Client: The target is the antitoxin VbhA domain-containing protein from the Rhizobium/Agrobacterium group.

Its sequence is: MSTDPETRRSIAQRALDRSITRGIPLKDDEAFMALLEQWIAGEIPMRVMRERYFSAVAQRIRDIADR

The starting nanobody is: QVQLVESGGGMVQPGGSLRLSCAASGFTKEYLNDSWVRRAPGKGPEWVSTILGSGGGTSYADSVKGRFTISRDNAKNTLYLQMNSLKPEDTALYYCARGSLTESGGFIIHWGQGTQVTVSS

Folding the sequences together gives this model.
């Protein structure tokens, strides 16, 4: 079911380019990029990548709100 | 300059529904996500839901899955939270939050003032 890493990298680059066009700074989000590289390498499926990213977002919010 | 203003809170019976709104104004810069966070009396903040600015999806805390729906109307620059099957445990001050990156790559959140939701018999 998984696509190969070269195909995944092409897909990821197109998505990053679309985010740039829309003014959404995903390429600058280190947590997002680290997870994206894991998906490209085939280390995690897209579902896990999304779950982990949302968990990171929730944690950022919790950390800032606790201050 | 930038402002987030929540509305739509109120008192409702258990099992009822409410829709919260968060109007954004003055934002000229990129952002990553919009979220709802709630704070019940005497408790710390609880993350409720996030919608990505990219349109790439939504996520919910387990305590609200299946009952709450986050959405956004970009034409109105407004974030929504549809809350169904409300329980007394949902009583809280609900804040909207917009997450973005600074030029140095730090993460910053803009907060609204909150809108009160009270669920009681």
């Amino acid at each position: 079911m998984s696509t190969d890493p070269e195909t995944r990298r092409s897909i990821a680059q197109r998505a990053l380019d679309r985010s740039i066009t829309r003014g959404i700074p995903l390429k600058d989000d280190e947590a997002f990029m680290a997870l994206l590289e894991q998906w490209i390498a085939g280390e995690i499926p897209m579902r896990v990548m999304r779950e982990r990213y949302f968990s990171a977002v929730a944690q950022r919010i919790r950390d800032i709100a606790d201050r | 300059q930038v402002q987030l203003v929540e509305s739509g809170g109120g008192m409702v019976q258990p099992g009822g529904s409410l829709r919260l709104s968060c109007a954004a104004s003055g934002f000229t810069k990129e952002y990553l996500n919009d979220s709802w966070v709630r704070r019940a009396p005497g408790k710390g903040p609880e993350w409720v839901s996030t919608i990505l600015g990219s349109g790439g999806g939504t996520s919910y805390a387990d305590s609200v899955k299946g009952r709450f729906t986050i959405s956004r109307d970009n034409a109105k620059n407004t974030l929504y939270l549809q809350m169904n099957s409300l329980k007394p445990e949902d009583t809280a001050l609900y804040y909207c939050a917009r997450g973005s990156l600074t030029e140095s790559g730090g993460f910053i959140i803009h907060w609204g003032q909150g809108t009160q939701v009270t669920v009681s018999s």

Consultant: All the structures and binding outcomes here are computed predictions, not measurements.

Client: Numbering sequentially along each chain, what does S35R+G53S+L101Y do to the nanobody?

Consultant: Binder Ser35 grazes target Ile61, Gly53 brushes target Arg22 and Ile24, and Leu101 in CDR3 rests on target Pro25, Asp28 and Asp29. Predicted affinity falls sharply, and no reliable pose emerges. All three residues grow, so crowding is plausible, but none can be blamed individually.

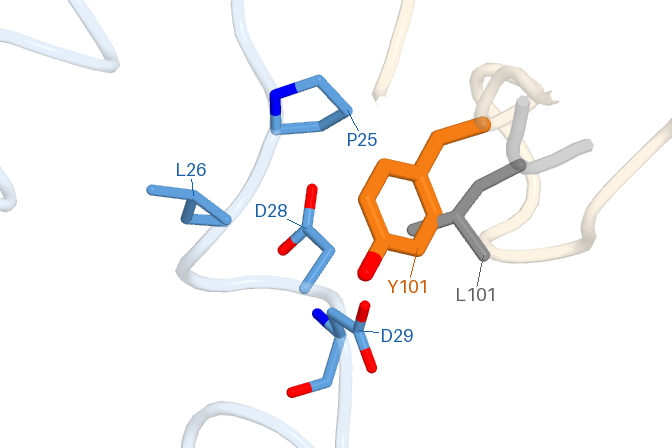
L101Y laid onto the earlier design's pose, with the old side chain gray, the new one orange, and target Pro25, Leu26, Asp28 and Asp29 blue. Dashes in these pictures mark polar contacts in a single prediction; a bond that most other predictions lack is treated as absent in the text.

Client: How does L52M fare?

Consultant: Leu52 in CDR2 lies against target Tyr53 and Phe54. The candidate scores below the starting design and cannot be placed with confidence. Methionine is also hydrophobic, but its flexible, unbranched chain may fit these aromatic rings less well.

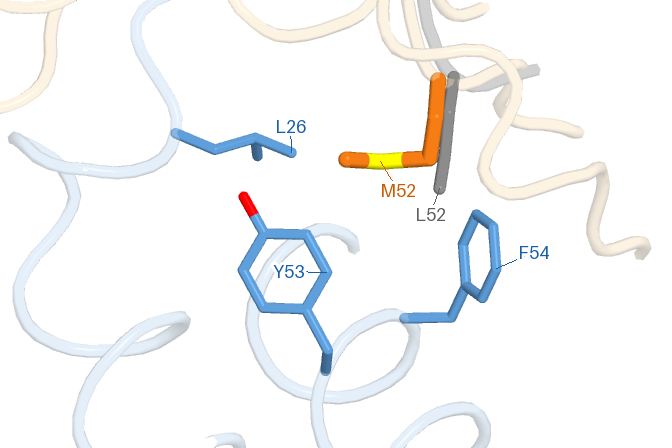
L52M with target Leu26, Tyr53 and Phe54.

Client: What about Y31Q+L52T+S59W?

Consultant: Tyr31 in CDR1 skims the target loop at Gly23, Ile24 and Pro25. In CDR2, Leu52 meets target Tyr53 and Phe54, and Ser59 also meets Phe54. Computed binding goes down steeply, leaving no dependable pose. Shrinking one neighbor of Phe54 while enlarging another could spoil the fit, though the tyrosine's loss may matter too.

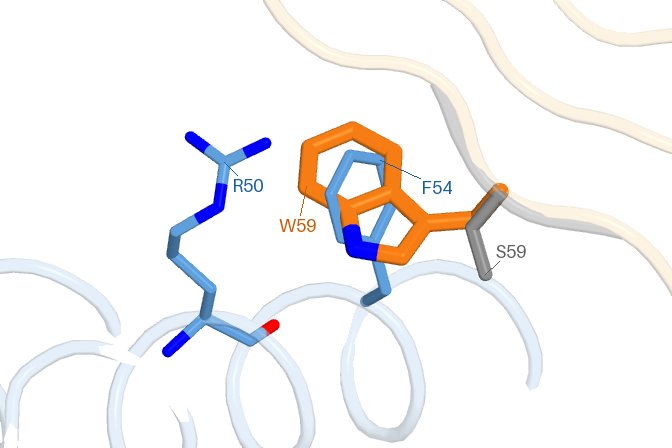
S59W overlaid on the earlier pose, with target Arg50 and Phe54.

Client: And L101K?

Consultant: Binder Leu101 contacts target Pro25, Asp28 and Asp29. Predicted affinity decreases greatly, and the binder's placement becomes uncertain. Although lysine could in principle pair with the aspartates, leucine's compact nonpolar shape appears more useful here than a complementary charge.

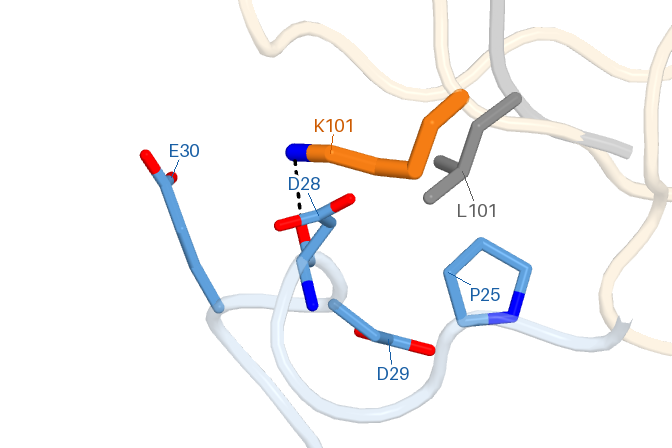
L101K with target Pro25, Asp28, Asp29 and Glu30.

Client: What happens with Y31E?

Consultant: Binder Tyr31 has only glancing contact with target Gly23, Ile24 and Pro25. This candidate is far inferior by the score and has no trustworthy pose. Such light contacts do not explain the loss; perhaps the ring supports the shape of CDR1.

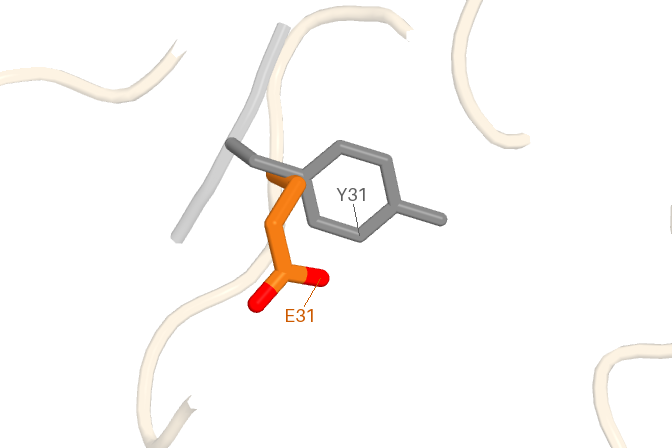
Y31E laid onto the earlier pose, with no target residue close enough to draw.

Client: How does S35V compare?

Consultant: Ser35 in CDR1 only just reaches target Ile61. The candidate scores far below the starting design, with no convincing placement. That faint contact offers little explanation, but valine removes a hydroxyl and adds a branch where a small polar residue may be needed.

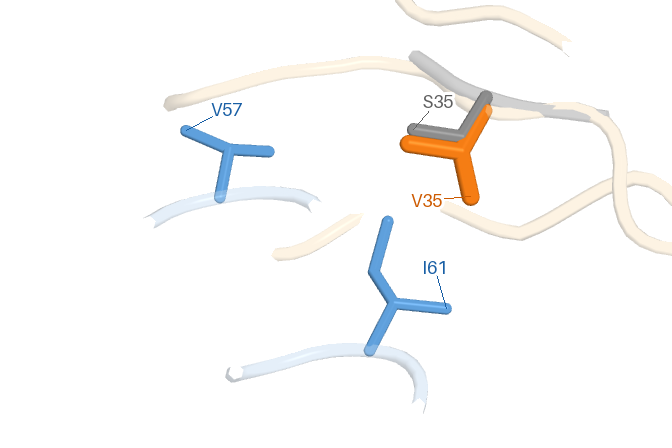
S35V overlaid on the earlier pose, with target Val57 and Ile61.

Client: What does L52F give?

Consultant: Binder Leu52 sits against target Tyr53 and Phe54. Predicted affinity falls a long way, and the complex is no longer modelled reliably. Aromatic rings can stack, but this one may lack room. Together with methionine, it suggests that shape matters here beyond hydrophobicity.

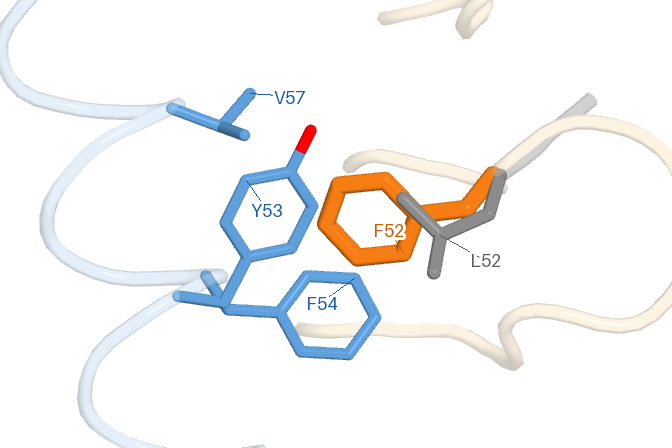
L52F laid onto the earlier pose, with target Tyr53, Phe54 and Val57.

Client: And F107K?

Consultant: Phe107 in CDR3 leans on target Arg60 and Ile64. Computed binding is essentially unchanged, so the starting nanobody remains the best design so far. Lys107 still lies against Arg60, makes a backbone hydrogen bond with it, and forms a salt bridge with target Asp29. Binder Ile109 also gains contact with Arg60. These additions may offset the lost packing between the ring and Ile64.

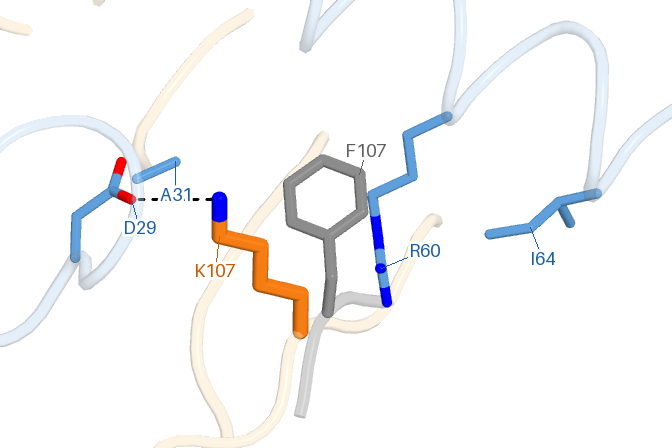
F107K with target Asp29, Ala31, Arg60 and Ile64.

Client: What is the effect of G106R?

Consultant: Gly106 in CDR3 has no consistent contact with the target. Predicted affinity rises, and G106R is carried forward. Arg106 has no consistent contact either. Elsewhere, framework Arg39 gains a hydrogen bond to the backbone of target Ala65, while binder Thr50 loses its packing against target Val57. The benefit seems indirect, perhaps because replacing glycine restricts the loop.

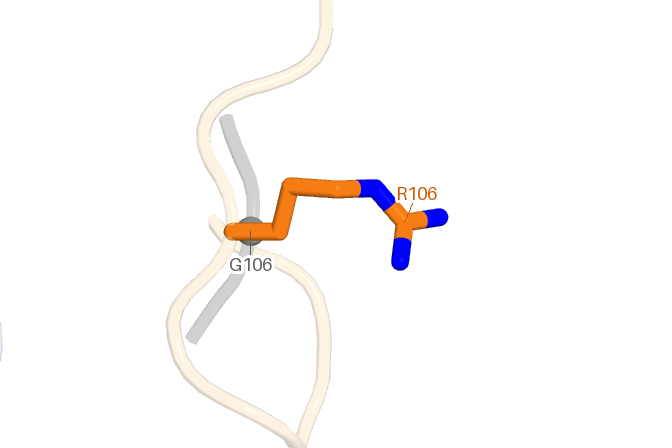
G106R, with no target residue near enough to draw.

Client: What does E30D do on that background?

Consultant: Glu30 in CDR1 rests against target Gly23 and Pro25. The candidate scores about level with the best design so far and is not retained. Asp30 keeps the charge and both contacts, so glutamate's extra length appears unnecessary.

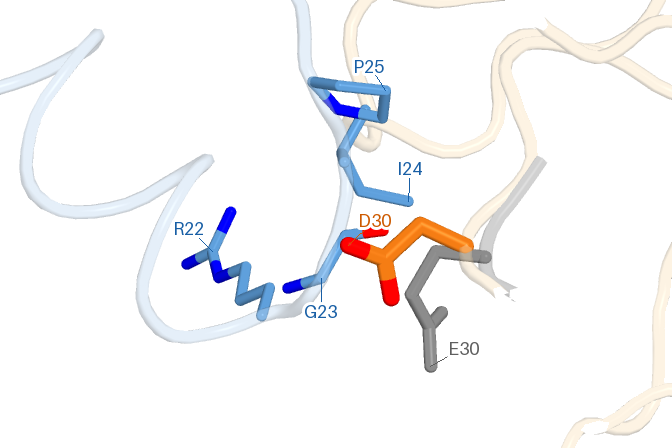
E30D with target Arg22, Gly23, Ile24 and Pro25.

Client: How about E30G+S54D+F107L?

Consultant: Binder Glu30 touches target Gly23 and Pro25, Ser54 in CDR2 has a backbone hydrogen bond with target Arg22, and Phe107 covers target Arg60 and Ile64. Computed binding goes down. Asp54 keeps the hydrogen bond and adds contact with target Ile24, but Gly30 hardly reaches its partners, and Leu107 holds only Arg60. The reduced packing may outweigh the gain.

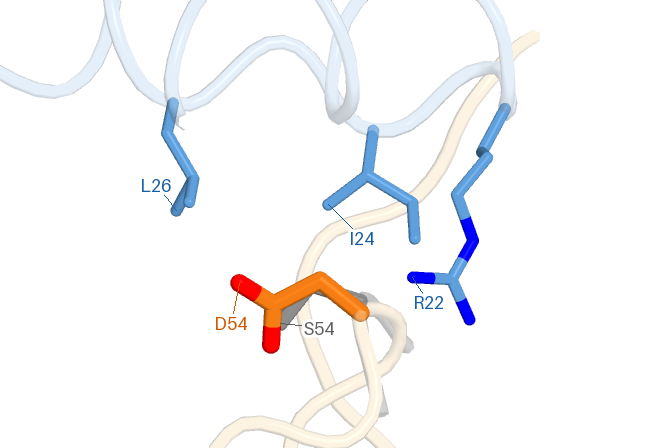
S54D with target Arg22, Ile24 and Leu26.

Client: And F107L alone?

Consultant: Binder Phe107 spans target Arg60 and Ile64. Predicted affinity decreases sharply, with no credible pose. Leucine offers neither the broad ring nor the salt bridge that lysine makes, which may explain why staying hydrophobic is not enough.

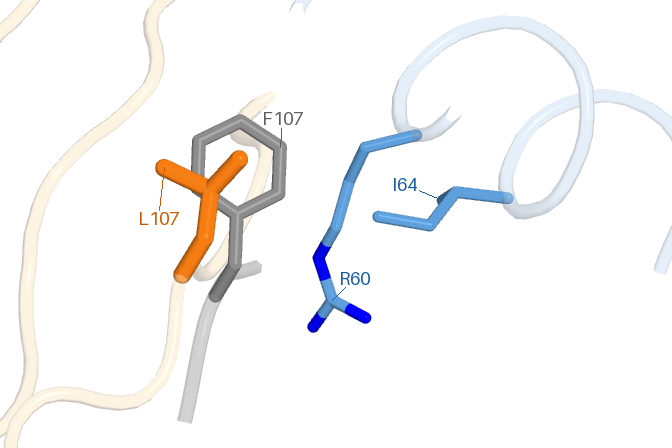
F107L with target Arg60 and Ile64.

Client: What comes of E30G+N33A+F107L?

Consultant: In CDR1, Glu30 meets target Gly23 and Pro25, and Asn33 grazes target Val57; in CDR3, Phe107 meets target Arg60 and Ile64. The candidate scores far below the best design so far, and its placement is unresolved. F107L causes a large loss by itself and could account for this one, leaving the other substitutions' effects unclear.

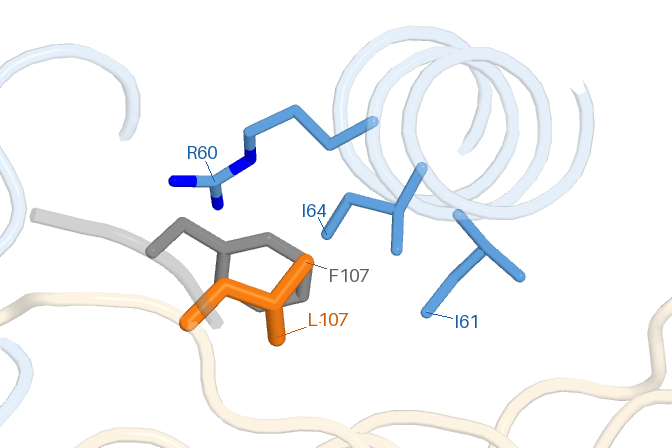
F107L with target Arg60, Ile61 and Ile64.

Client: How does S54Y+G56Q+F107S do?

Consultant: Binder Ser54 has its backbone hydrogen bond with target Arg22, Gly56 now just brushes target Arg50, and Phe107 lies on target Arg60 and Ile64. This combination is inferior by the score. Tyr54 trades the hydrogen bond for packing against target Arg22 and Ile24, Gln56 skims Arg22, and Ser107 makes a backbone hydrogen bond with Arg60. Losing the phenylalanine ring is a plausible cost, though the three effects cannot be separated.

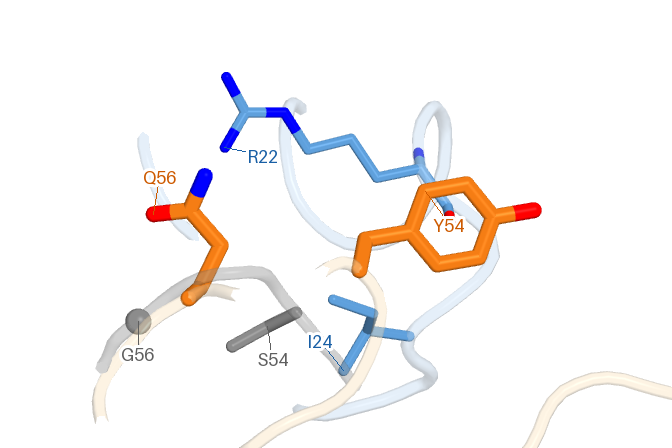
S54Y+G56Q with target Arg22 and Ile24, the old binder laid onto the new pose.

Client: What about G57L?

Consultant: Gly57 in CDR2 makes only faint contact with target Arg50 and Phe54. Predicted affinity increases, and G57L joins G106R in the best design so far. Leu57 settles against Phe54, although binder Ser54 loses its hydrogen bond with target Arg22. Covering more of the aromatic ring with a nonpolar side chain probably more than repays that loss.

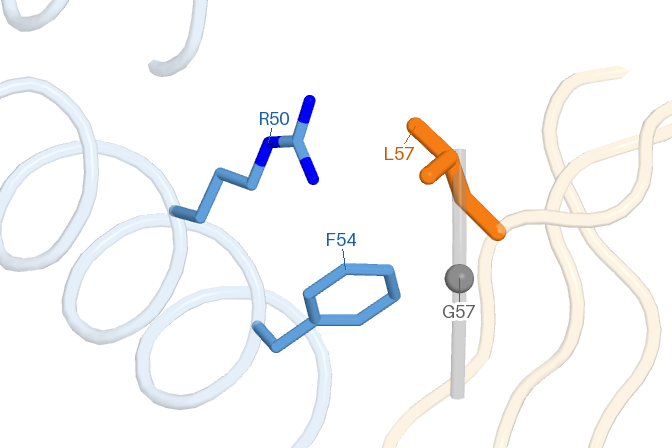
G57L with target Arg50 and Phe54.

Client: And E30D+L57I+I109L?

Consultant: Binder Glu30 contacts target Gly23 and Pro25, Leu57 contacts target Phe54, and Ile109 in CDR3 sits against target Ile61 and Ile64. Computed binding goes up, and all three substitutions are kept. Each new residue retains the same partners, while binder Thr58 gains a backbone hydrogen bond with target Arg50. Since E30D alone is neutral on an earlier background, altered branching at 57 or 109 may refine the fit, but neither is isolated.

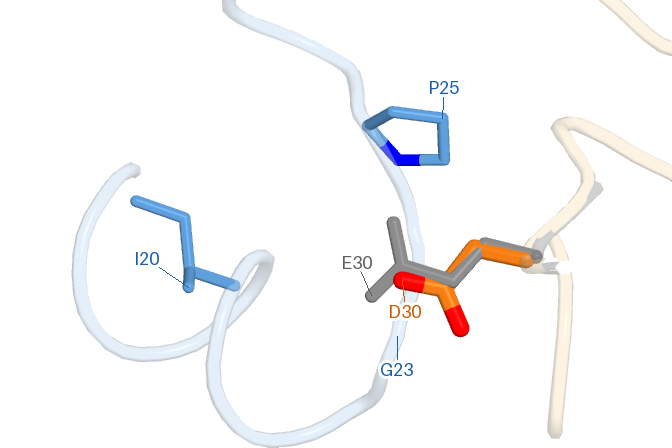
E30D with target Ile20, Gly23 and Pro25.

Client: What does Y31I+L52K+I57N do?

Consultant: Binder Tyr31 lightly touches target Gly23, Ile24 and Pro25, while Leu52 and Ile57 both press on target Phe54. The candidate is far inferior by the score to the best design so far and yields no reliable pose. Putting charged and polar groups beside Phe54 probably disrupts its nonpolar cover, and replacing Tyr31 may add to the cost.

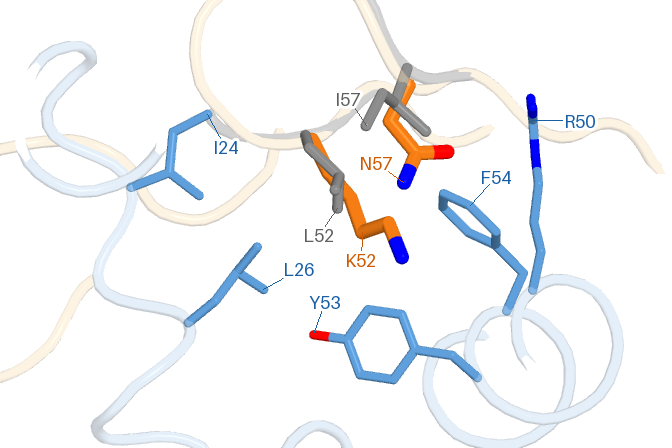
L52K+I57N laid onto the earlier pose, with target Ile24, Leu26, Arg50, Tyr53 and Phe54.

Client: How does L32I fare?

Consultant: Leu32 in CDR1 nestles against target Pro25, Leu26 and Asp29. Predicted affinity falls steeply. Of those partners, Ile32 keeps only Pro25. Isoleucine branches closer to the backbone, which likely stops it filling the same space along this stretch of the target.

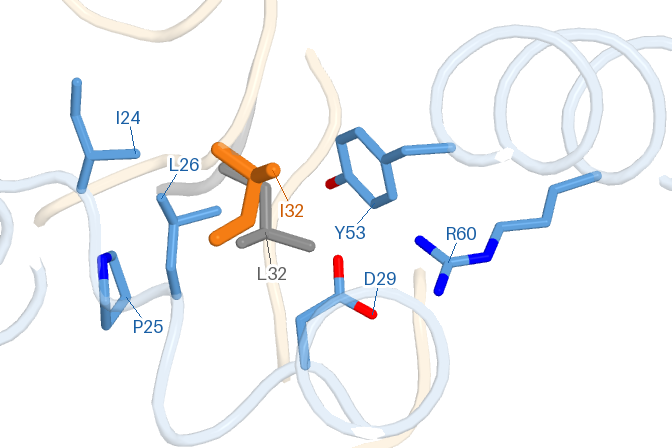
L32I with target Ile24, Pro25, Leu26, Asp29, Tyr53 and Arg60.

Client: Which design is best overall?

Consultant: The one carrying E30D+G57I+G106R+I109L. It scores far above the starting nanobody, and its interface is predicted with confidence.

Its sequence is: QVQLVESGGGMVQPGGSLRLSCAASGFTKDYLNDSWVRRAPGKGPEWVSTILGSGGITSYADSVKGRFTISRDNAKNTLYLQMNSLKPEDTALYYCARGSLTESGRFILHWGQGTQVTVSS

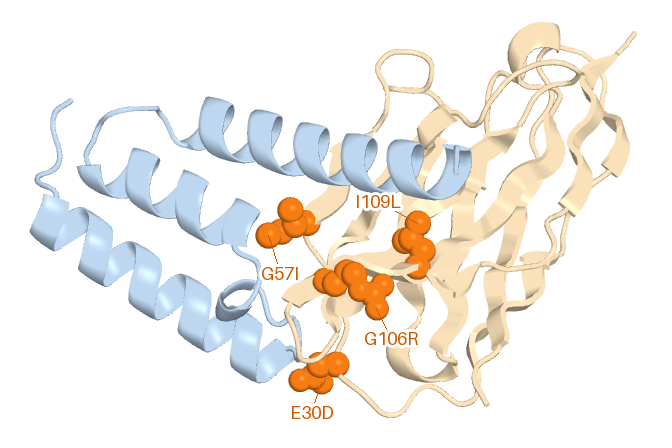
The whole final complex, with the target pale blue, the binder pale orange, and side chains that differ from the start as orange spheres.

Client: What does this target want from a binder?

Consultant: The predictions favor close cover of target Phe54 by CDR2: leucine at 52 and a branched nonpolar residue at 57, flanked by Thr50 and Ser59. Beside them, binder Thr58 makes a backbone hydrogen bond with target Arg50.

Along the target stretch from Gly23 to Asp29, they favor leucine at binder positions 32 and 101, with either acidic residue at 30. On the target helix bearing Arg60, Ile61 and Ile64, the best design uses Phe107 and Leu109, and lysine is a comparable option at 107 in the starting background. Arginine is preferred to glycine at binder position 106, apparently for indirect reasons. The framework contributes too, with Trp47 on target Ala58, and Arg39, Pro45 and Trp111 around target Ala65.

The predictions argue against methionine or phenylalanine at binder position 52, isoleucine at 32, lysine at 101 and leucine at 107. They also favor leaving binder Tyr31 and Ser35 alone despite their light contacts. Overall, they reward adding nonpolar contact beside target Phe54 while preserving the side-chain shapes at 32, 52 and 101.